# Side-chain replacements in a minibinder against a GatB/YqeY domain-containing protein

Target, a bacterial GatB/YqeY domain-containing protein: MSLKAQLMDDMKAAMKAKEDGKQKLAVIRMVRSAIRQTEIDGQKELDDNDIIALISKEVKMRKDSIDEFKKGGREDLVAQTEAEIAVLMPYLPEQLSEEEVRALVKEAIAVTNATTPKDMGKVMGQLMPKVKGRADGKMVNTIVKELLG

Starting binder, 66 residues: PEWLAEILEEFDEAIAKFLRKLRENPDDDDREEAFEMFMDDMQDLTSKFMLYYKRDQRERRRRRQQ

The predicted pose of the binder on its target:
């Protein structure tokens, strides 16, 4: 089943849940609206990989917002934003553990023969296709800096 | 054009589906759900129309430049 079809099915289920589905419905409608706009702007239909990239971007934006809301003492907005992320995460591929990310980073360092932080760009170029949408970018960067370091 | 006829058929099908749901589900909650589904269908079809319309405009412009 495609992600578009799954999003539509989940939207219908959220409608039937009435008040209990209200937040999930709003998040799913936002994703579907973003898909439609991207298709119109790009004049092409999005496939599952395109939708994963779109949802990954939405999750990243929300994680960045949480950092800012915490600085502002807005724990109410932190909680709301975390709930929105929880709705989005099931549509992304299985997330990598820290150990799995470390293994991928070590492999990327070996493949690129990286030895110093000057090689960060080579390591990231090798690594990004393997971790895109599957790991927190801050965690990946931290691990790469640690192992080159 | 053929793409327009296809989209108009999809609009007719969405309207027929909406009316069927209203007839089969007289409860207020089911009617609200039917309206929400219809509105989501209209958004999908409107976006599809815009996508095909822009592609058709681009193709017509390209042919005139040849």

The target site is mostly helical. It includes nonpolar M8, M11, M15 and I40, basic K12, K16, K18, R29, R32 and R36, acidic E39, and a loop carrying Q43, K44 and E45. All structures and binding outcomes here are computed predictions, not measurements. Replacements lie in the binder's second helix unless noted, and each step is compared with the working design, the best so far.

## Step 1. Q43Y, K54E, R55K, D replacing R58

The starting binder has no reliable pose, so the residues changed by Q43Y, K54E, R55K and R58D have no assignable contacts. With these replacements, predicted binding stays about as before. The variant cannot be placed either and is set aside.

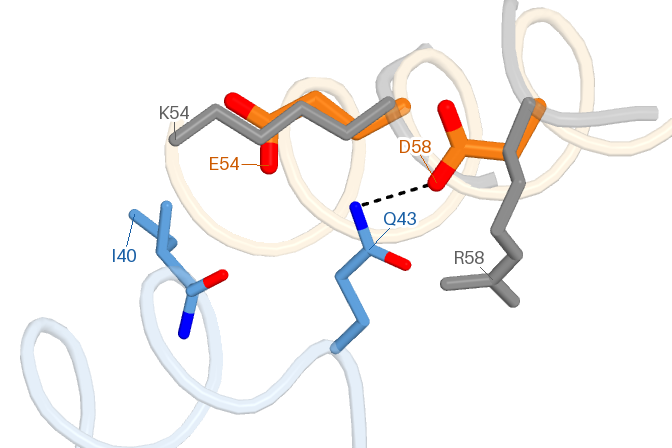
K54E and R58D beside target I40 and Q43, with old side chains gray, new ones orange and target residues blue. In every panel, a dashed line is a polar contact in that particular model; the discussion ignores those that don't recur across predictions.

## Step 2. D40V, S47A

Two polar residues without known partners become nonpolar. Upon D40V and S47A, the complex is predicted to form more readily, and both are kept. A pose emerges, with binder V40 against target M8 and M11, and binder A47 against target R36. Valine plausibly suits the methionines better than a carboxylate, though neither replacement is tested alone.

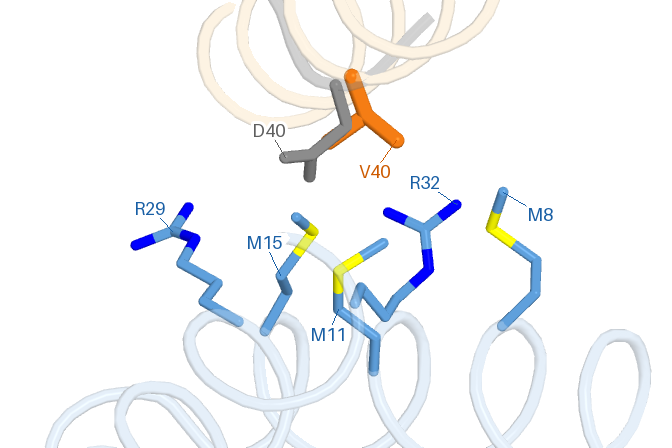
D40V among target M8, M11, M15, R29 and R32.

## Step 3. E36Y, K54R

Binder E36 touches target M15 and pairs with target R29, while binder K54 lies against target I40 and Q43. Judged against the working design, E36Y with K54R confers diminished predicted binding and is dropped. The pose becomes uncertain, perhaps because one of the larger side chains fits poorly.

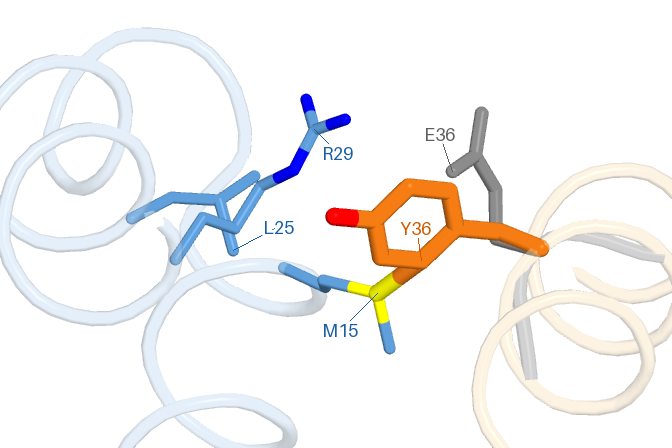
E36Y beside target M15, L25 and R29.

## Step 4. D44W, L51Y, R55Q

Binder D44 forms salt bridges with target R32 and R36. Binder L51 contacts target E39, Q43 and K44, and binder R55 grazes target Q43. The prediction for this set is strongly unfavorable, and it is discarded. No dependable pose remains. Exchanging a doubly paired carboxylate for bulky tryptophan is a likely contributor.

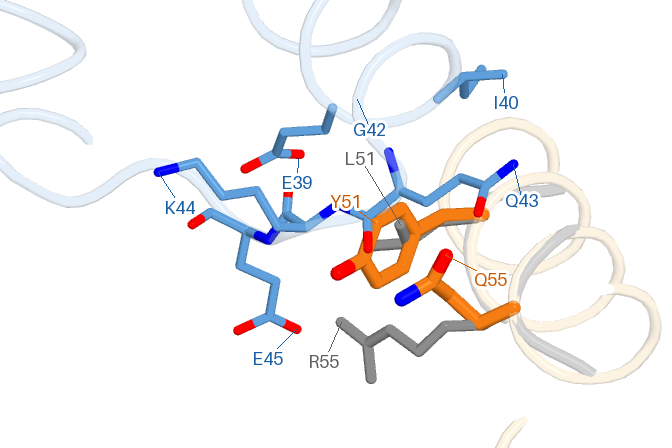
L51Y and R55Q, laid onto the earlier pose, near target E39, I40, Q43, K44 and E45.

## Step 5. D29S, E33L, K54F

Binder D29 brushes target K18, binder E33 packs and pairs with target K16, and binder K54 meets target I40 and Q43. Together, the replacements appear to impair modeled binding and are not kept. The variant has no trustworthy placement, so contacts cannot identify the cause.

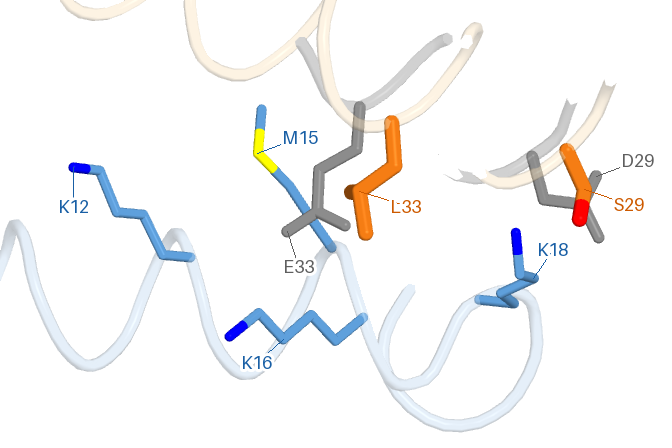
E33L and D29S near target K12, M15, K16 and K18.

## Step 6. Q43M, Y52M, R55K

Binder Q43 and R55 lightly touch target R36 and Q43, respectively, and binder Y52 hydrogen-bonds to target E45. Owing to these replacements, the predicted complex weakens, and the working design stands. The pose is unresolved. Losing the tyrosine hydroxyl may contribute, since methionine cannot donate that bond.

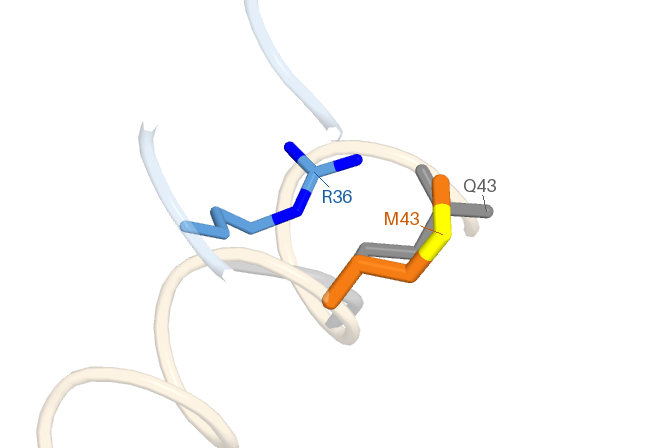
Q43M beside target R36.

## Step 7. V40A, R55M

Binder V40 rests on target M8 and M11, and binder R55 skims target Q43. Upon V40A and R55M, the complex is predicted to form about as readily, so neither is adopted. Binder A40 retains target M11, but both it and binder M37 lose target M8. Binder M55 still skims target Q43. The smaller side chain at position 40 seems tolerated.

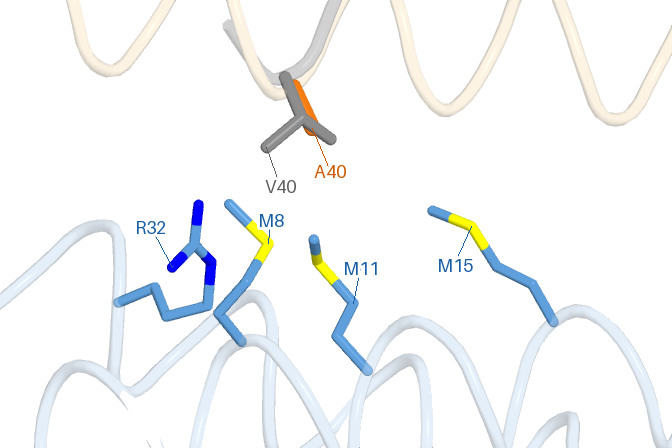
V40A among target M8, M11, M15 and R32.

## Step 8. L4E, E33L, Q43E

Binder L4, in the first helix, has no steady target contact. Binder E33 pairs with target K16, and binder Q43 just reaches target R36. Judged against the working design, the set confers improved predicted binding and is carried forward.

Binder L33 packs against target M15 and K16, while binder E43 forms salt bridges with target R29 and R36. Both nonpolar packing and charge pairing may help. E33L also occurs in the losing set of step 5, showing that a group's outcome need not apply to each member.

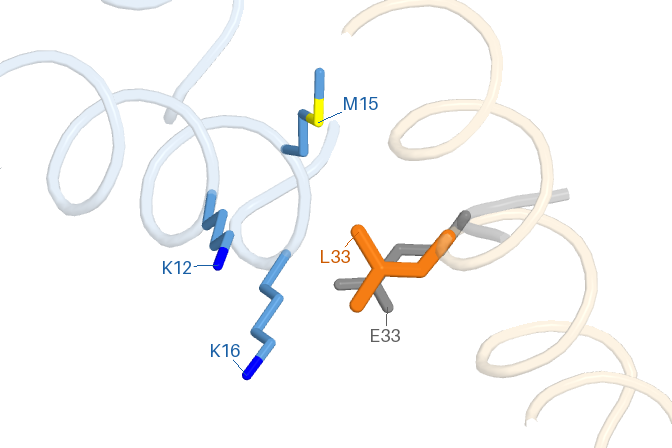
E33L beside target K12, M15 and K16.

## Step 9. L33A, M50L, K54R

Binder L33 covers target M15 and K16. Binder M50 and K54 share target I40, and the lysine also meets target Q43. The computed effect is unfavorable, and the set is dropped. Binder L50 and R54 keep those partners, but binder A33 has no steady contact and binder M37 loses target M15. Alanine is probably too short here.

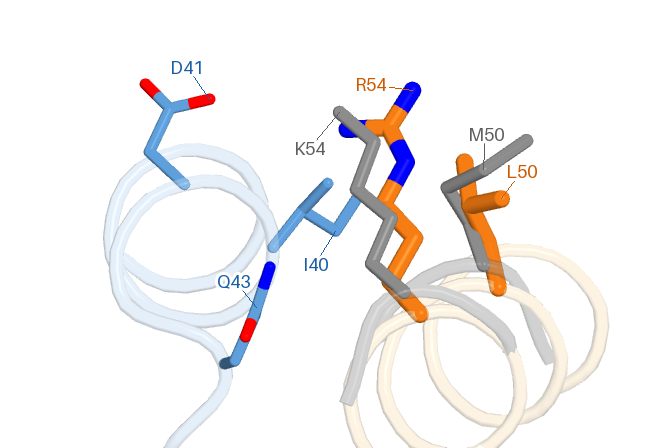
K54R and M50L near target I40, D41 and Q43.

## Step 10. E36G, V40A, M50I

Binder E36 contacts target M15, binder V40 contacts target M8 and M11, and binder M50 contacts target I40. The replacements appear to improve modeled binding and enter the working design.

Binder A40 and I50 preserve their positions' packing, while binder G36 only grazes target M15. Binder E32 gains a salt bridge with target K18, binder L33 reaches target K12, and binder R55 gains a backbone hydrogen bond with target Q43. Binder K54 loses target I40. Smaller side chains may let the helix settle differently.

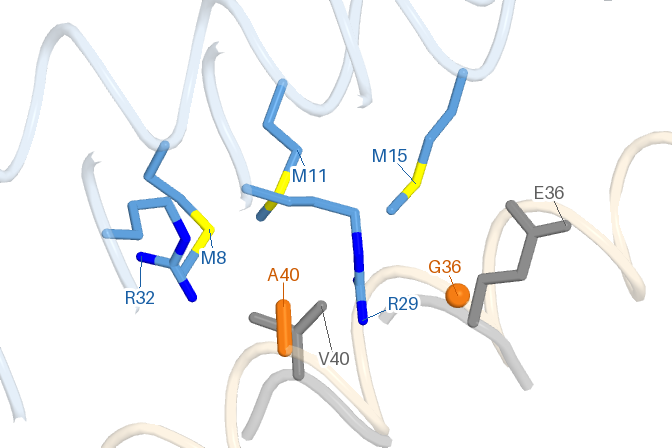
V40A and E36G among target M8, M11, M15, R29 and R32.

## Step 11. E43G, D44Q, L51M, Y52L

Binder E43 and D44 together pair with target R29, R32 and R36. Binder L51 meets target Q43, and binder Y52 brushes target E45. Owing to the four replacements, the predicted complex weakens greatly, and none is kept. The binder can no longer be placed reliably, probably in part because both acids facing the arginines are gone.

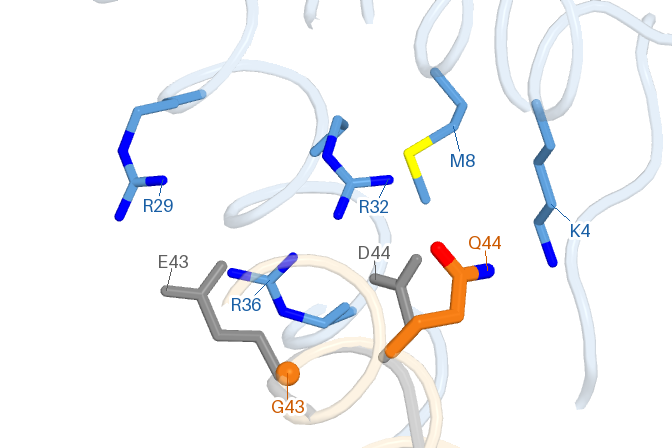
D44Q and E43G, laid onto the earlier pose, near target R29, R32 and R36.

## Step 12. D29E, M37F, D44I

Binder D29 pairs with target K18, binder M37 nestles against target M8, K12 and M15, and binder D44 bridges target R32 and R36. Upon replacement, the complex is predicted to form far less readily, and the set is discarded. The pose is undefined. Removing binder D44 again accompanies a large loss, although a rigid ring at position 37 may also interfere.

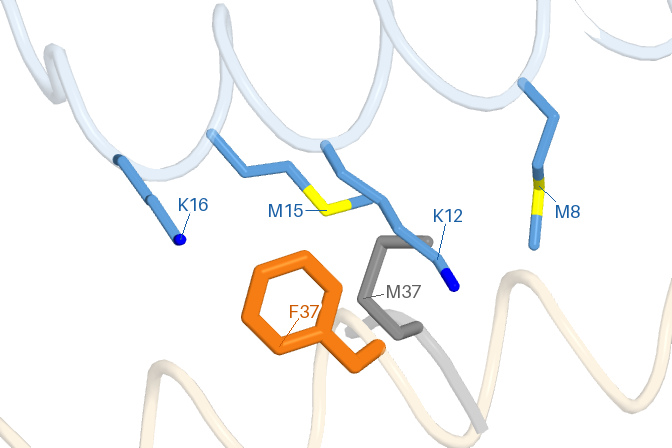
M37F among target M8, K12, M15 and K16.

## Step 13. R55M, Q65L

Binder R55 makes a backbone hydrogen bond with target Q43, while binder Q65 has no steady partner. Judged against the working design, the pair confers improved predicted binding and is retained.

Binder M55 packs against target Q43, and binder L65 stays free. Binder D29 and L51 gain packing with target K18 and E39, respectively, and binder Y52 hydrogen-bonds to target E45. Binder E32 loses its salt bridge. Better seating at the target loop may explain the gain, though R55M brings none alongside V40A in step 7.

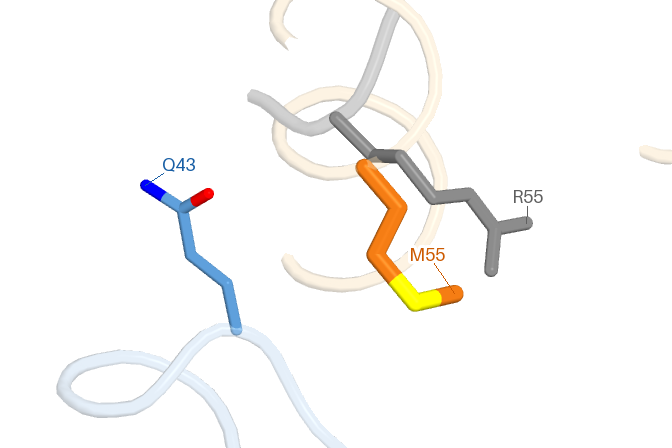
R55M beside target Q43.

## Step 14. I50W, L51F, K54Y

Binder I50 and K54 now both touch target I40, and the lysine also meets target Q43. Binder L51 lies against target E39, Q43, K44 and E45. The prediction for three aromatics here is strongly unfavorable, and they are rejected.

All three rings reach target I40, but binder positions 51 and 52 lose target E45, and positions 54 and 55 lose target Q43. Binder E32 regains target K18. The added bulk may lift the helix from the loop.

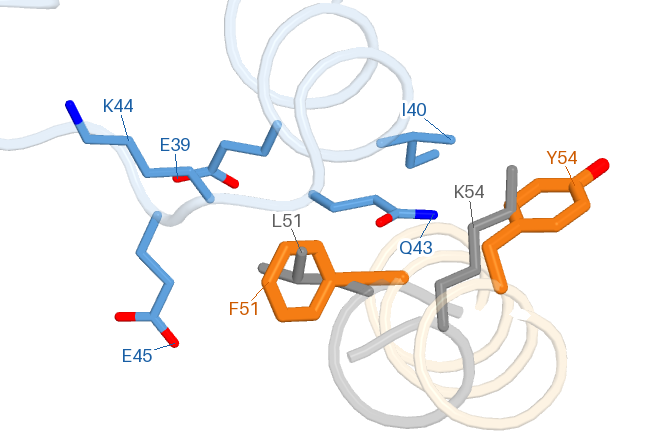
L51F and K54Y near target E39, I40, Q43, K44 and E45.

## Step 15. I50Y, K54Q

Binder I50 rests on target I40, and binder K54 on target I40 and Q43. The replacements appear to impair modeled binding severely and are dropped. Binder Y50 keeps its partner, but binder Q54 merely brushes target Q43. Binder M37 and Y52 lose packing with target M15 and E45, respectively. Target K12 gains a salt bridge with binder D41 but sits near the like charge of binder K17. These distant changes suggest that the whole binder shifts.

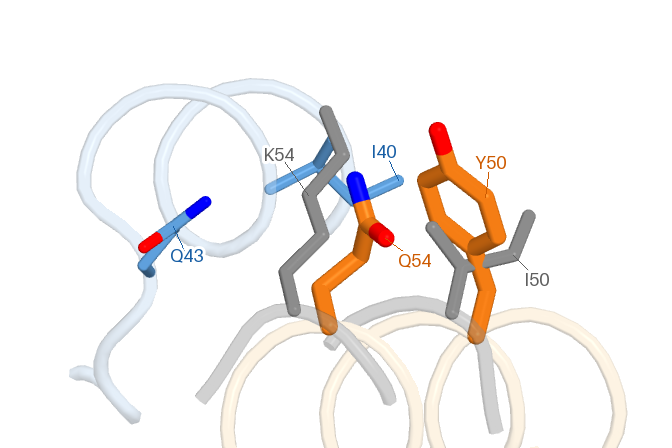
K54Q and I50Y beside target I40 and Q43.

## Step 16. I50Y, K54Y, R58H

Binder I50 and K54 start with the same contacts, while binder R58 packs against target Q43 and hydrogen-bonds to its side chain and backbone. Owing to these replacements, the predicted complex weakens greatly, and the working design stands. Binder Y50 only grazes target I40, as binder Y54 and H58 do target Q43. Binder D29 and M37 lose packing with target K18 and M15, respectively. The rings probably fit less well than the original chains.

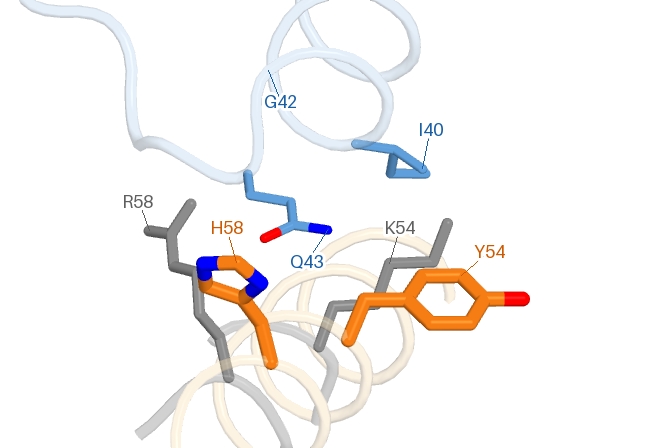
K54Y and R58H near target I40, G42 and Q43.

## Step 17. L19R, D28G, M39Q, Q57R

Binder L19 in the first helix, D28 in the loop, M39 and Q57 all lack steady target contacts. Upon their replacement, the complex is predicted to form more readily, and all four are kept. Only binder Q39 reaches the target, lightly touching its R29, so the contacts do not explain the gain.

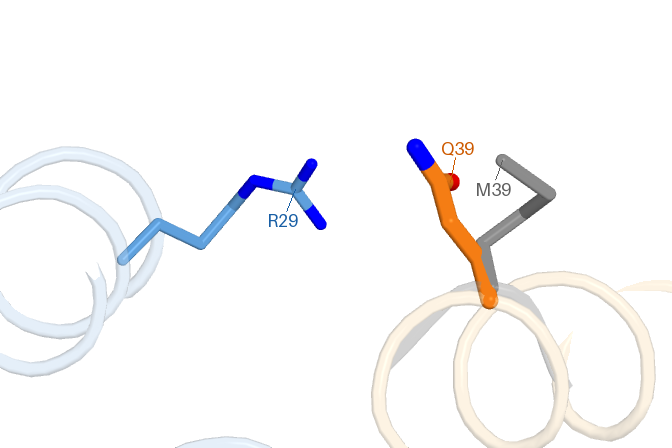
M39Q beside target R29.

## The final design and what the target favors

Step 17 gives the best design, with a confidently modeled interface and far better predicted binding than the start. It carries L4E, L19R, D28G, E33L, E36G, M39Q, D40A, Q43E, S47A, M50I, R55M, Q57R and Q65L.

Final binder: PEWEAEILEEFDEAIAKFRRKLRENPDGDDRELAFGMFQADMEDLTAKFILYYKMDRRERRRRRLQ

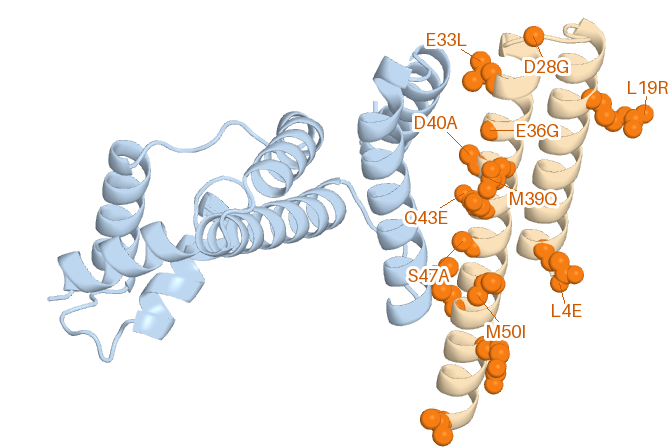
The final complex, with the target pale blue, the binder pale orange and side chains that differ from the start as orange spheres.

The predictions favor one long binder helix spanning three regions, although every preference is inferred from grouped replacements. Over target M8, M11 and M15, they favor nonpolar binder L33 and M37, with a small alanine or valine at position 40. Opposite target R29, R32 and R36, they favor acidic binder E43 and D44 beside a compact A47, while binder D29 pairs with target K18 at the edge. Around target I40 and the following loop, they favor aliphatic binder I50, L51 and M55, the long chain of K54, and hydrogen bonds from Y52 and R58.

The largest predicted losses accompany removing binder D44 or putting aromatics at positions 50 and 51. Once a pose exists, every set replacing binder K54 also fares worse. The predictions likewise argue, more tentatively, against alanine at binder position 33, tyrosine at 36 and removing the hydrogen-bond donor at 52.